Target, an antibiotic biosynthesis monooxygenase from Actinomycetes (possibly a single domain): MFAVTRLRVPEDDVPAFTAAVDALLAALAARPGHRGGDVGRCVDDPALWALVTRWDGVGAYRRALSAAEVKIAGAPVWVHALDEPGVYDPI

Starting binder, a nanobody: QVQLVETGGGLVQAGGSLRLSCAASGNTFSIYAMGWYRQAPGKQRELVAAIFDDGLIHYADSVQGRFTISRDNAKNAVYLQMNSLTPEDTAVYFCNAIAFSRGQLSFFKNYWGQGTQVTVSS

Backbone model:
């Protein structure tokens, strides 16, 4: 499965956000069942960002979100998240 | 939905203490994290302290040993005890909650309070 978290980040917050999301991606990559991840900035809307991660299943993603390292690194990232669904089953 | 209201800000002399409170209400979602962020004029909003659903606590390096976050689950409230305050702690302090819908991991919801001003005079 893959998870997509879109985020709205004001320009003034971008330096802190990029440091935080780099730390989050590293923490997630250390978790069992992690299969890849990337973060990107929208070409047409510079305030819009996407965090995409791939997992063996929803259980692996849930367990990753419960890890202390992911909680600490993730809090300053998730505060930018859009209010929308983000977990997908591949077809 | 979660509604957050901060109280306890004000003016205090350097070396003094303040206690911030944040009351959460109307919650139908599982809270993943609650925390305090602060923003001084011309600066980025920064994490001060967070408390997670399992009781894990994290502090920014700049406040470690001076600030204490706590949670009262019966009252759905979080507190920030701020000791040994310096003028560099002057900021608007915001309460934040990160929640998931129960059974929906795909759905981060952020709730922010309106902020409370903390001013530390020398």
């Amino acid at each position: 499965m893959f998870a997509v978290t879109r985020l709205r980040v004001p320009e003034d917050d971008v330096p802190a956000f990029t440091a935080a999301v780099d730390a989050l991606l590293a923490a997630l990559a250390a978790r069992p069942g992690h299969r890849g991840g990337d973060v990107g900035r929208c070409v047409d809307d510079p305030a819009l960002w996407a965090l995409v991660t791939r997992w063996d299943g929803v259980g692996a993603y849930r367990r990753a979100l419960s890890a202390a390292e992911v909680k600490i690194a993730g809090a300053p990232v998730w505060v930018h998240a859009l209010d929308e669904p983000g977990v997908y089953d591949p077809i | 939905q979660v509604q957050l209201v901060e109280t306890g800000g004000g003016l205090v002399q350097a070396g003094g203490s303040l206690r911030l409170s944040c009351a959460a209400s109307g919650n139908t979602f599982s809270i993943y994290a609650m925390g305090w962020y602060r923003q001084a004029p011309g600066k980025q909003r920064e994490l001060v302290a967070a408390i997670f659903d399992d009781g894990l606590i994290h502090y920014a390096d700049s406040v470690q040993g001076r600030f204490t976050i706590s949670r009262d689950n019966a009252k759905n409230a979080v507190y920030l005890q701020m000791n040994s305050l310096t003028p560099e702690d002057t900021a608007v302090y915001f309460c934040n909650a990160i929640a998931f819908s129960r059974g929906q991991l795909s759905f981060f919801k952020n709730y922010w309070g309106q902020g409370t001003q903390v001013t530390v005079s020398s």

The site comprised a largely helical target surface from Val58 to Val79, bound chiefly by the nanobody's CDR loops, and the adjoining Ala81–Val87 loop, which carries the acidic Asp83 and Glu84. Numbering is sequential along each chain, and all mutations were in the binder. All structures and changes in binding were computed, not measured.

The first candidate carried p.Asp54Pro and p.Phe108Asn. Asp54 (CDR2) had formed a salt bridge with target Lys71, and Phe108 (CDR3) had rested against target Leu65 and Trp78. It scored below the starting design, which remained the running best. Pro54 made no stable contact, Asn108 kept only Trp78, and binder Asp53 also lost its Lys71 salt bridge, so both charge pairing and hydrophobic contact probably suffered.

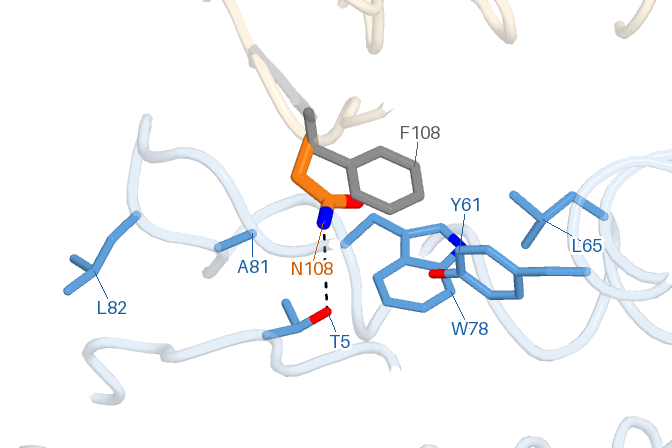
p.Phe108Asn near target Leu65 and Trp78, with the old side chain gray, the new one orange and target residues blue. These views use one predicted model apiece and draw its polar contacts as dashes; the description keeps to bonds found in a majority of the models.

Next, p.Tyr32Trp replaced a CDR1 residue that touched target Lys71 and hydrogen-bonded to the Leu65 backbone, while p.Asp54Glu lengthened a partner of Lys71. Predicted affinity fell. Trp32 contacted Lys71 and Trp78 without the hydrogen bond, and Glu54 lost the salt bridge, suggesting that charge alone was insufficient there.

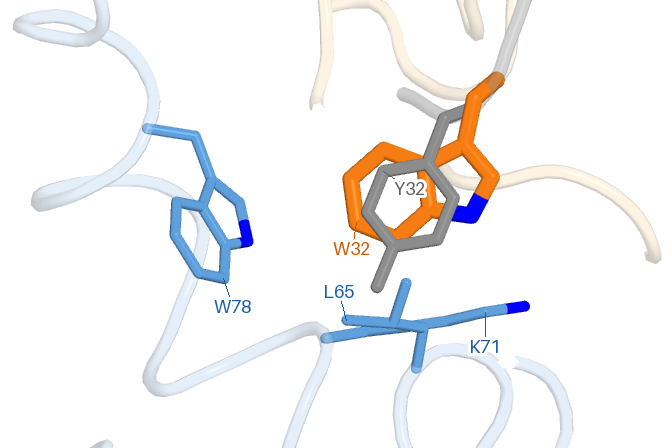
p.Tyr32Trp with target Leu65, Lys71 and Trp78.

In CDR2, p.Phe52Glu altered a residue lying against target Lys71 and Ala75, and p.His58Phe one touching target Ile72. The pair was predicted to be very harmful. The complex could not be modelled reliably, leaving the cause uncertain, although burying a carboxylate beside Ala75 could be costly.

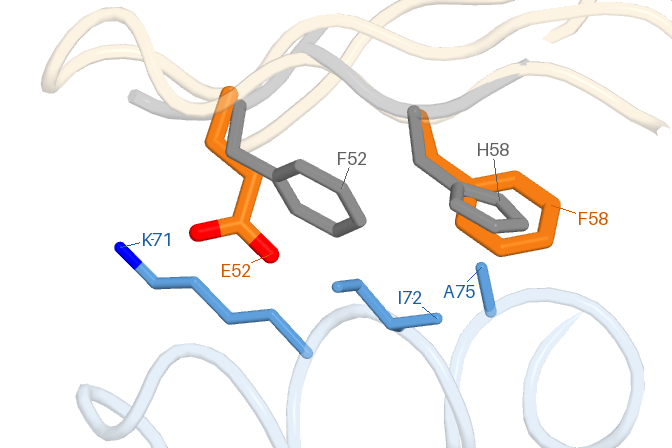
p.Phe52Glu and p.His58Phe laid onto the earlier pose, with target Lys71, Ile72 and Ala75.

The mutations p.Tyr32Phe and p.Phe107Tyr removed the hydroxyl from the binder's Leu65 partner and added one to a CDR3 ring lying along target Asp83, Glu84 and Pro85. This candidate was predicted to bind worse. Phe32 kept Lys71 but lost the hydrogen bond, and Tyr107 had no lasting contact; either loss could have been responsible.

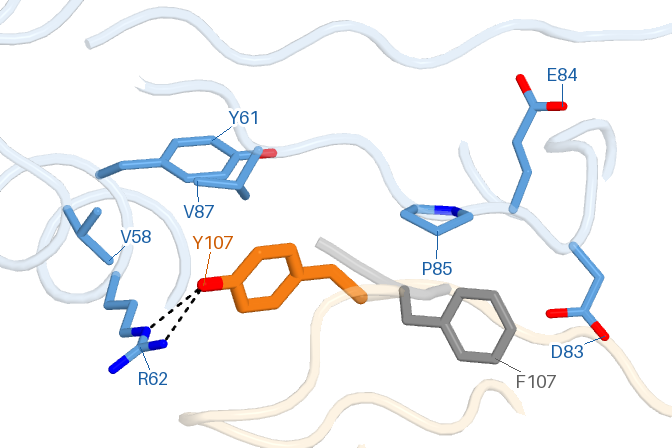
p.Phe107Tyr with target Asp83, Glu84 and Pro85.

Another candidate combined p.Leu105Gln, at a CDR3 contact with target Arg62, and p.Phe108Leu, at the contact with Leu65 and Trp78. It scored below the running best. Gln105 only grazed Arg62, Leu108 exchanged Leu65 for Ala81, and binder Tyr32 lost its contacts. A smaller hydrophobic side chain apparently could not span the same patch.

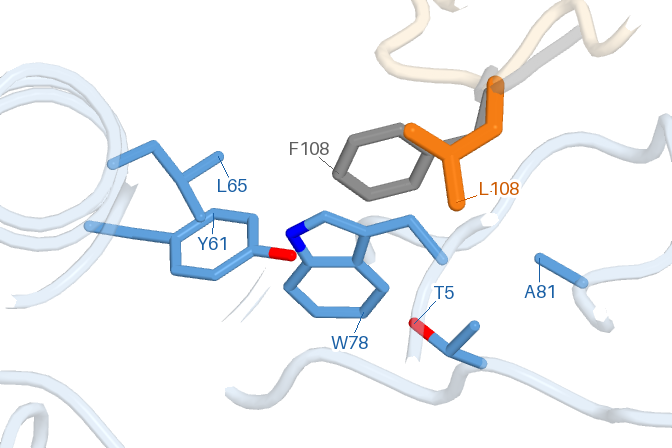
p.Phe108Leu with target Leu65, Trp78 and Ala81.

With p.Tyr32Arg and p.Ser106Gly, the changes fell on the tyrosine bridging target Leu65 and Lys71 and on a serine that touched target Pro85 and shared a backbone hydrogen bond with Gly86. Predicted affinity fell sharply. Arg32 disengaged, Gly106 merely brushed the target loop, and binder Asp53 lost its salt bridge. Repulsion by Lys71 and added backbone flexibility were plausible causes.

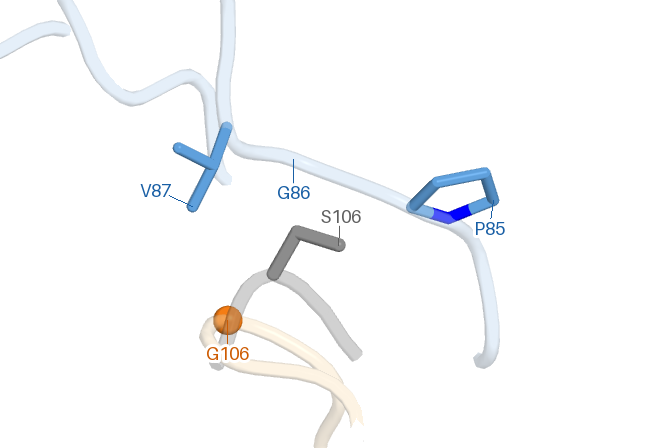
p.Ser106Gly with target Pro85, Gly86 and Val87.

In CDR3, p.Phe107Arg replaced the ring along target Asp83–Pro85, and p.Asn110Ser shortened a residue that touched target Val79 and hydrogen-bonded to the Trp78 backbone. The pair was predicted to stabilize the complex, and this candidate became the running best. Arg107 preserved the ring's contacts and added a salt bridge with Asp83, while Ser110 bonded to the Val79 backbone instead. A long, positive side chain probably suited the acidic loop, though the mutations were not tested separately.

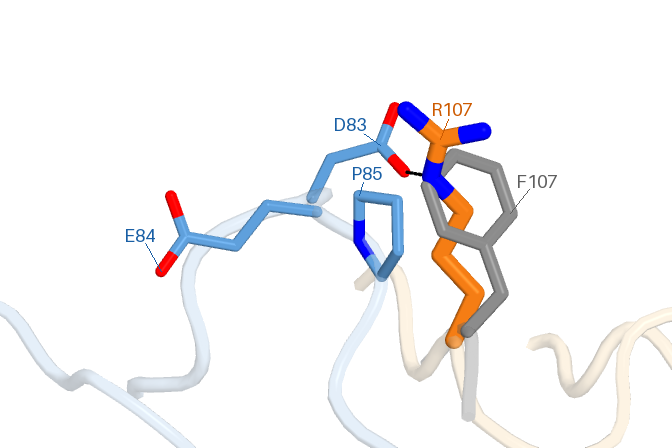
p.Phe107Arg with target Asp83, Glu84 and Pro85.

On that background, p.Phe52Leu and p.Phe108Met replaced the rings facing target Lys71 and Ala75, and Leu65 and Trp78, respectively. The candidate scored far below the running best. No dependable binding arrangement emerged, so contacts could not explain the result, but hydrophobicity alone seemed insufficient at one or both positions.

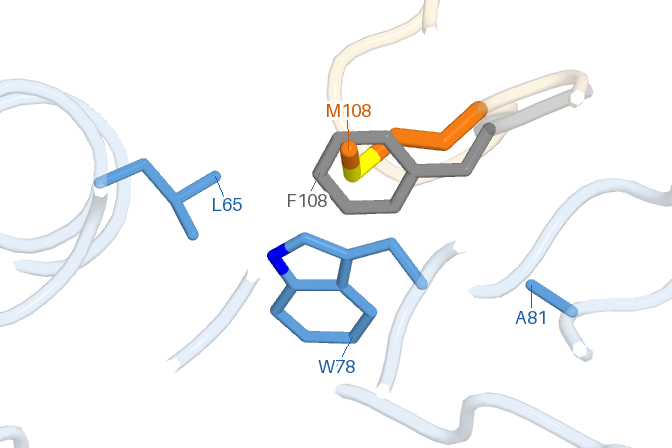
p.Phe108Met with target Leu65, Trp78 and Ala81.

The next candidate paired p.Arg102Leu, at a CDR3 residue only marginally touching target Arg62, with p.Phe108Gln, at the ring against Leu65 and Trp78. It was predicted to bind much worse. Leu102 made no stable contact, Gln108 retained only Trp78, and binder Tyr32 lost its contacts. Loosening around Leu65 probably outweighed a new salt bridge between binder Arg45 and target Asp13.

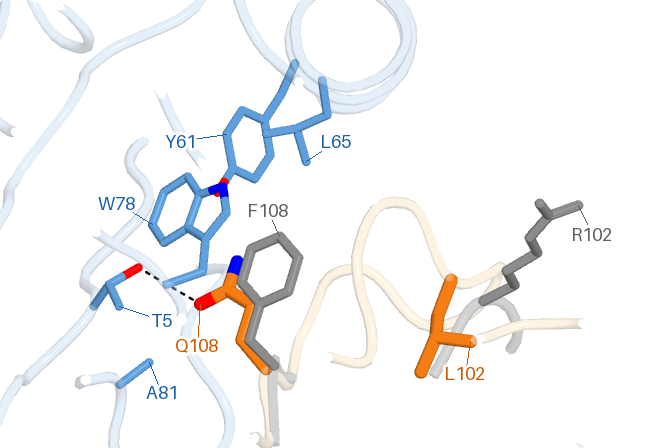
p.Phe108Gln and p.Arg102Leu, with target Tyr61, Leu65 and Trp78.

Then p.His58Asn changed the contact with target Ile72, and p.Phe108His the contact with Leu65 and Trp78. Together they were predicted to be harmful. Asn58 still touched Ile72, but His108 missed Leu65, suggesting that a smaller, more polar ring covered this hydrophobic patch poorly.

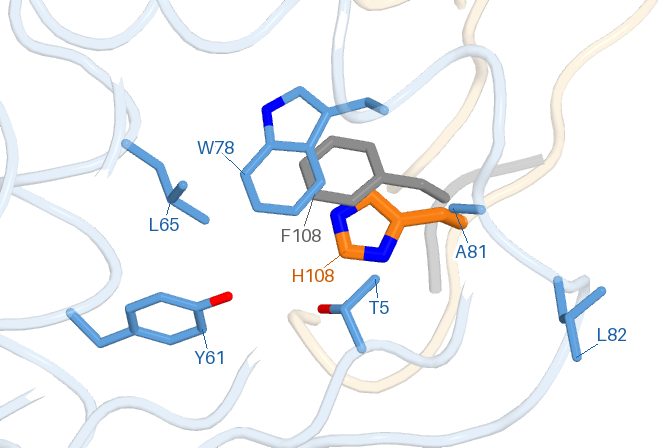
p.Phe108His with target Leu65 and Trp78.

A further candidate carried p.Phe52Tyr, beside target Lys71 and Ala75, and p.Lys109His, at a CDR3 residue salt-bridged to target Asp83. It was predicted to destabilize the complex greatly. Tyr52 kept its contacts and added a hydrogen bond to the Lys71 backbone, while the mostly neutral His109 replaced the salt bridge with a hydrogen bond. Lost charge pairing was a likely cost, although the hydroxyl may also have contributed.

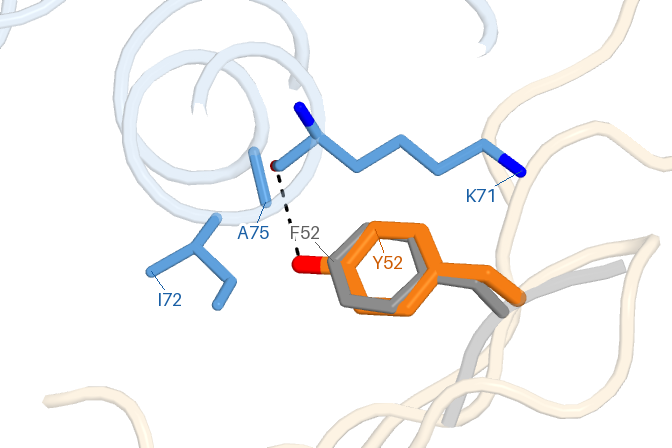
p.Phe52Tyr with target Lys71, Ile72 and Ala75.

Within CDR3, p.Gly103Asp changed a residue with no persistent target contact, and p.Leu105Ser one that by then lay against target Val58 and Arg62. Predicted affinity rose, and both were carried forward in the new running best. Asp103 stayed off the target, whereas Ser105 met Pro85 and formed a backbone hydrogen bond with Gly86. Binder Arg102 gained a hydrogen bond to Arg62 through backbone. This suggested a reseated CDR3, to which either mutation could have contributed.

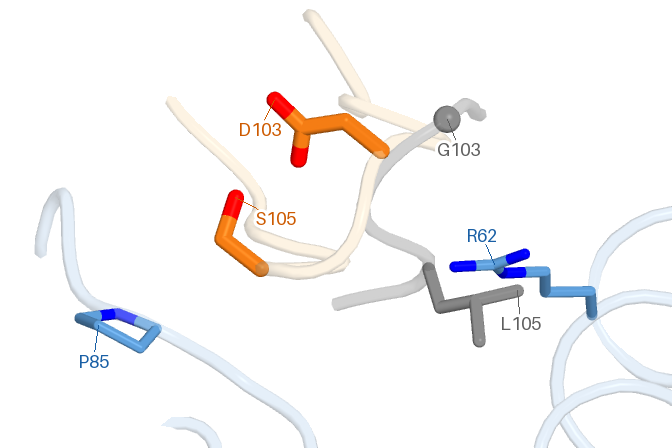
p.Leu105Ser and p.Gly103Asp, with the old binder laid onto the new pose, near target Arg62 and Pro85.

Both salt-bridge partners of target Asp83 were then changed, by p.Arg107Lys and p.Lys109Tyr. The candidate scored below the running best. Lys107 maintained its bridge, while Tyr109 touched Leu82 and Asp83 without one, making the lost charge at 109 the likelier cause.

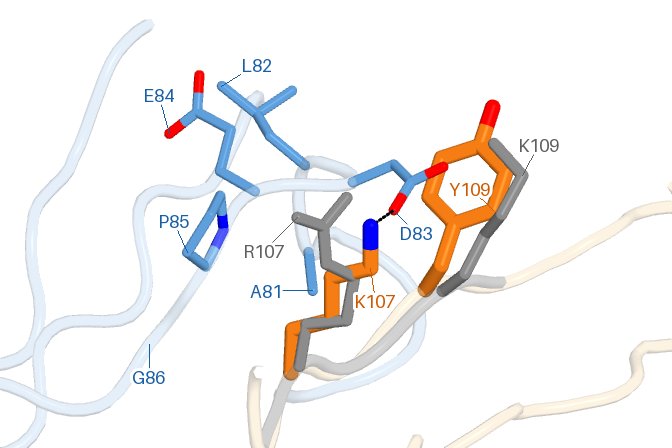
p.Arg107Lys and p.Lys109Tyr with target Leu82, Asp83, Glu84 and Pro85.

In another candidate, p.Leu56Phe enlarged a CDR2 residue touching target Ala68, Lys71 and Ile72, and p.Lys109His altered the lysine paired with Asp83. Predicted affinity fell steeply. Phe56 kept the same partners, but His109 lacked the salt bridge, and binder Tyr32, Phe52 and Asp53 lost contacts with Lys71 or Ala75. The larger ring may have displaced its neighbors, compounding the lost charge.

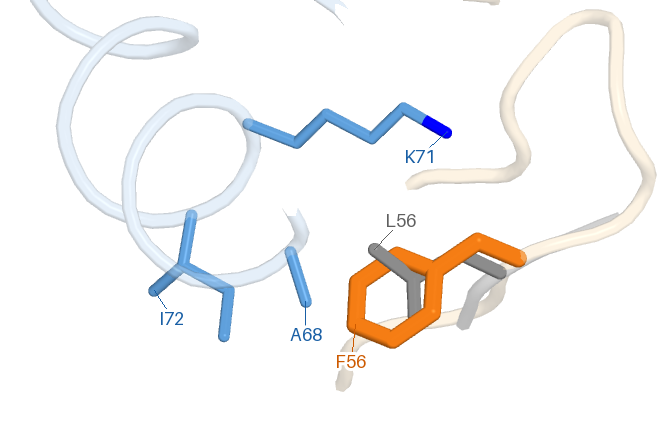
p.Leu56Phe with target Ala68, Lys71 and Ile72.

The mutations p.Ile98Leu and p.Ser106Leu affected a CDR3 residue against target Ala75, Trp78 and Val79, and a serine now touching Val87 and hydrogen-bonded to Arg62. The pair was predicted to be harmless but no improvement, and was not retained. Leu98 lost Val79, Leu106 traded the hydrogen bond for packing against Tyr61 and Arg62, and binder Tyr32 disengaged. Gains and losses apparently balanced.

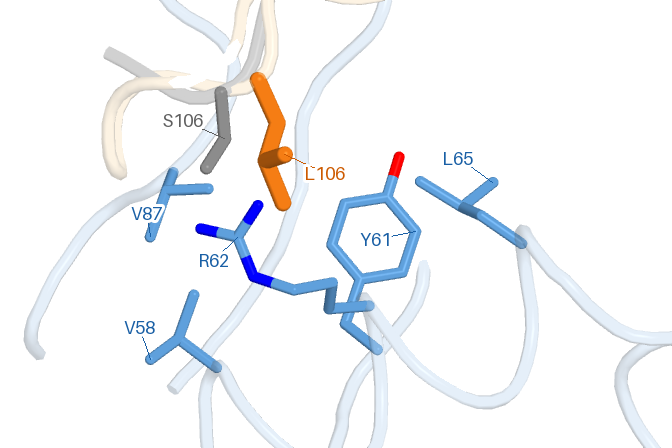
p.Ser106Leu with target Tyr61, Arg62 and Val87.

Next, p.Tyr32Arg and p.Phe108His replaced aromatic residues that both touched target Leu65 and also contacted Lys71 and Trp78, respectively. The candidate was predicted to bind far worse. Arg32 made no stable contact and His108 held only Trp78, again pointing to the cost of uncovering Leu65.

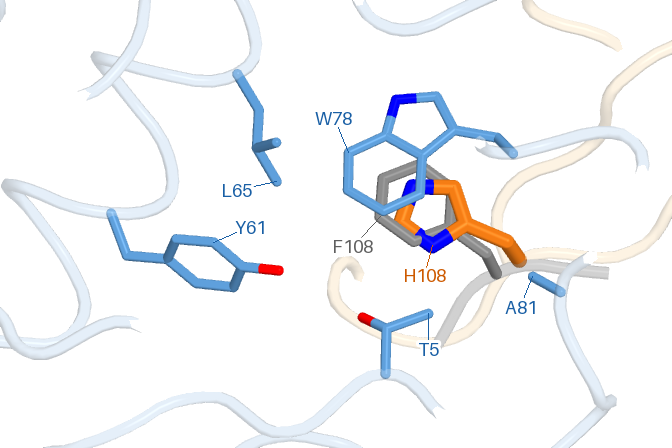
p.Phe108His with target Tyr61, Leu65 and Trp78.

The best design overall carried p.Gly103Asp, p.Leu105Ser, p.Phe107Arg and p.Asn110Ser. It was predicted to bind far better than the starting nanobody, with a confidently modelled interface.

Final sequence: QVQLVETGGGLVQAGGSLRLSCAASGNTFSIYAMGWYRQAPGKQRELVAAIFDDGLIHYADSVQGRFTISRDNAKNAVYLQMNSLTPEDTAVYFCNAIAFSRDQSSRFKSYWGQGTQVTVSS

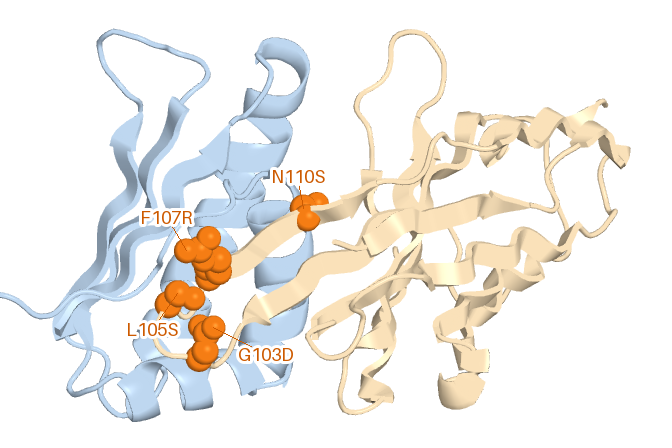
The final complex, with the target pale blue, the binder pale orange and side chains differing from the start as orange spheres.

Overall, the predictions favored aromatic and hydrophobic residues against the target's helical surface: binder Phe108 on Leu65 and Trp78, Phe52 on Lys71 and Ala75, and Tyr32 with its hydroxyl at the Leu65 backbone. Binder Leu56 and His58 covered Ile72, while Tyr37, Ile98 and Trp112 surrounded Val79. The favored charges were complementary, with binder Asp53 and Asp54 at target Lys71, and binder Arg107 and Lys109 at target Asp83. Small serines at binder positions 105 and 110 accompanied backbone hydrogen bonds with target Gly86 and Val79, whereas position 106 appeared to tolerate leucine.

Because mutations came in pairs, individual effects remained inferences. Even so, every candidate replacing binder Tyr32, Phe52, Asp54, His58, Phe108 or Lys109 scored lower, even with chemically similar substitutes. The predictions thus argued against smaller or polar residues at 108, loss of positive charge at 109, arginine at 32 and, more tentatively, added bulk at 56.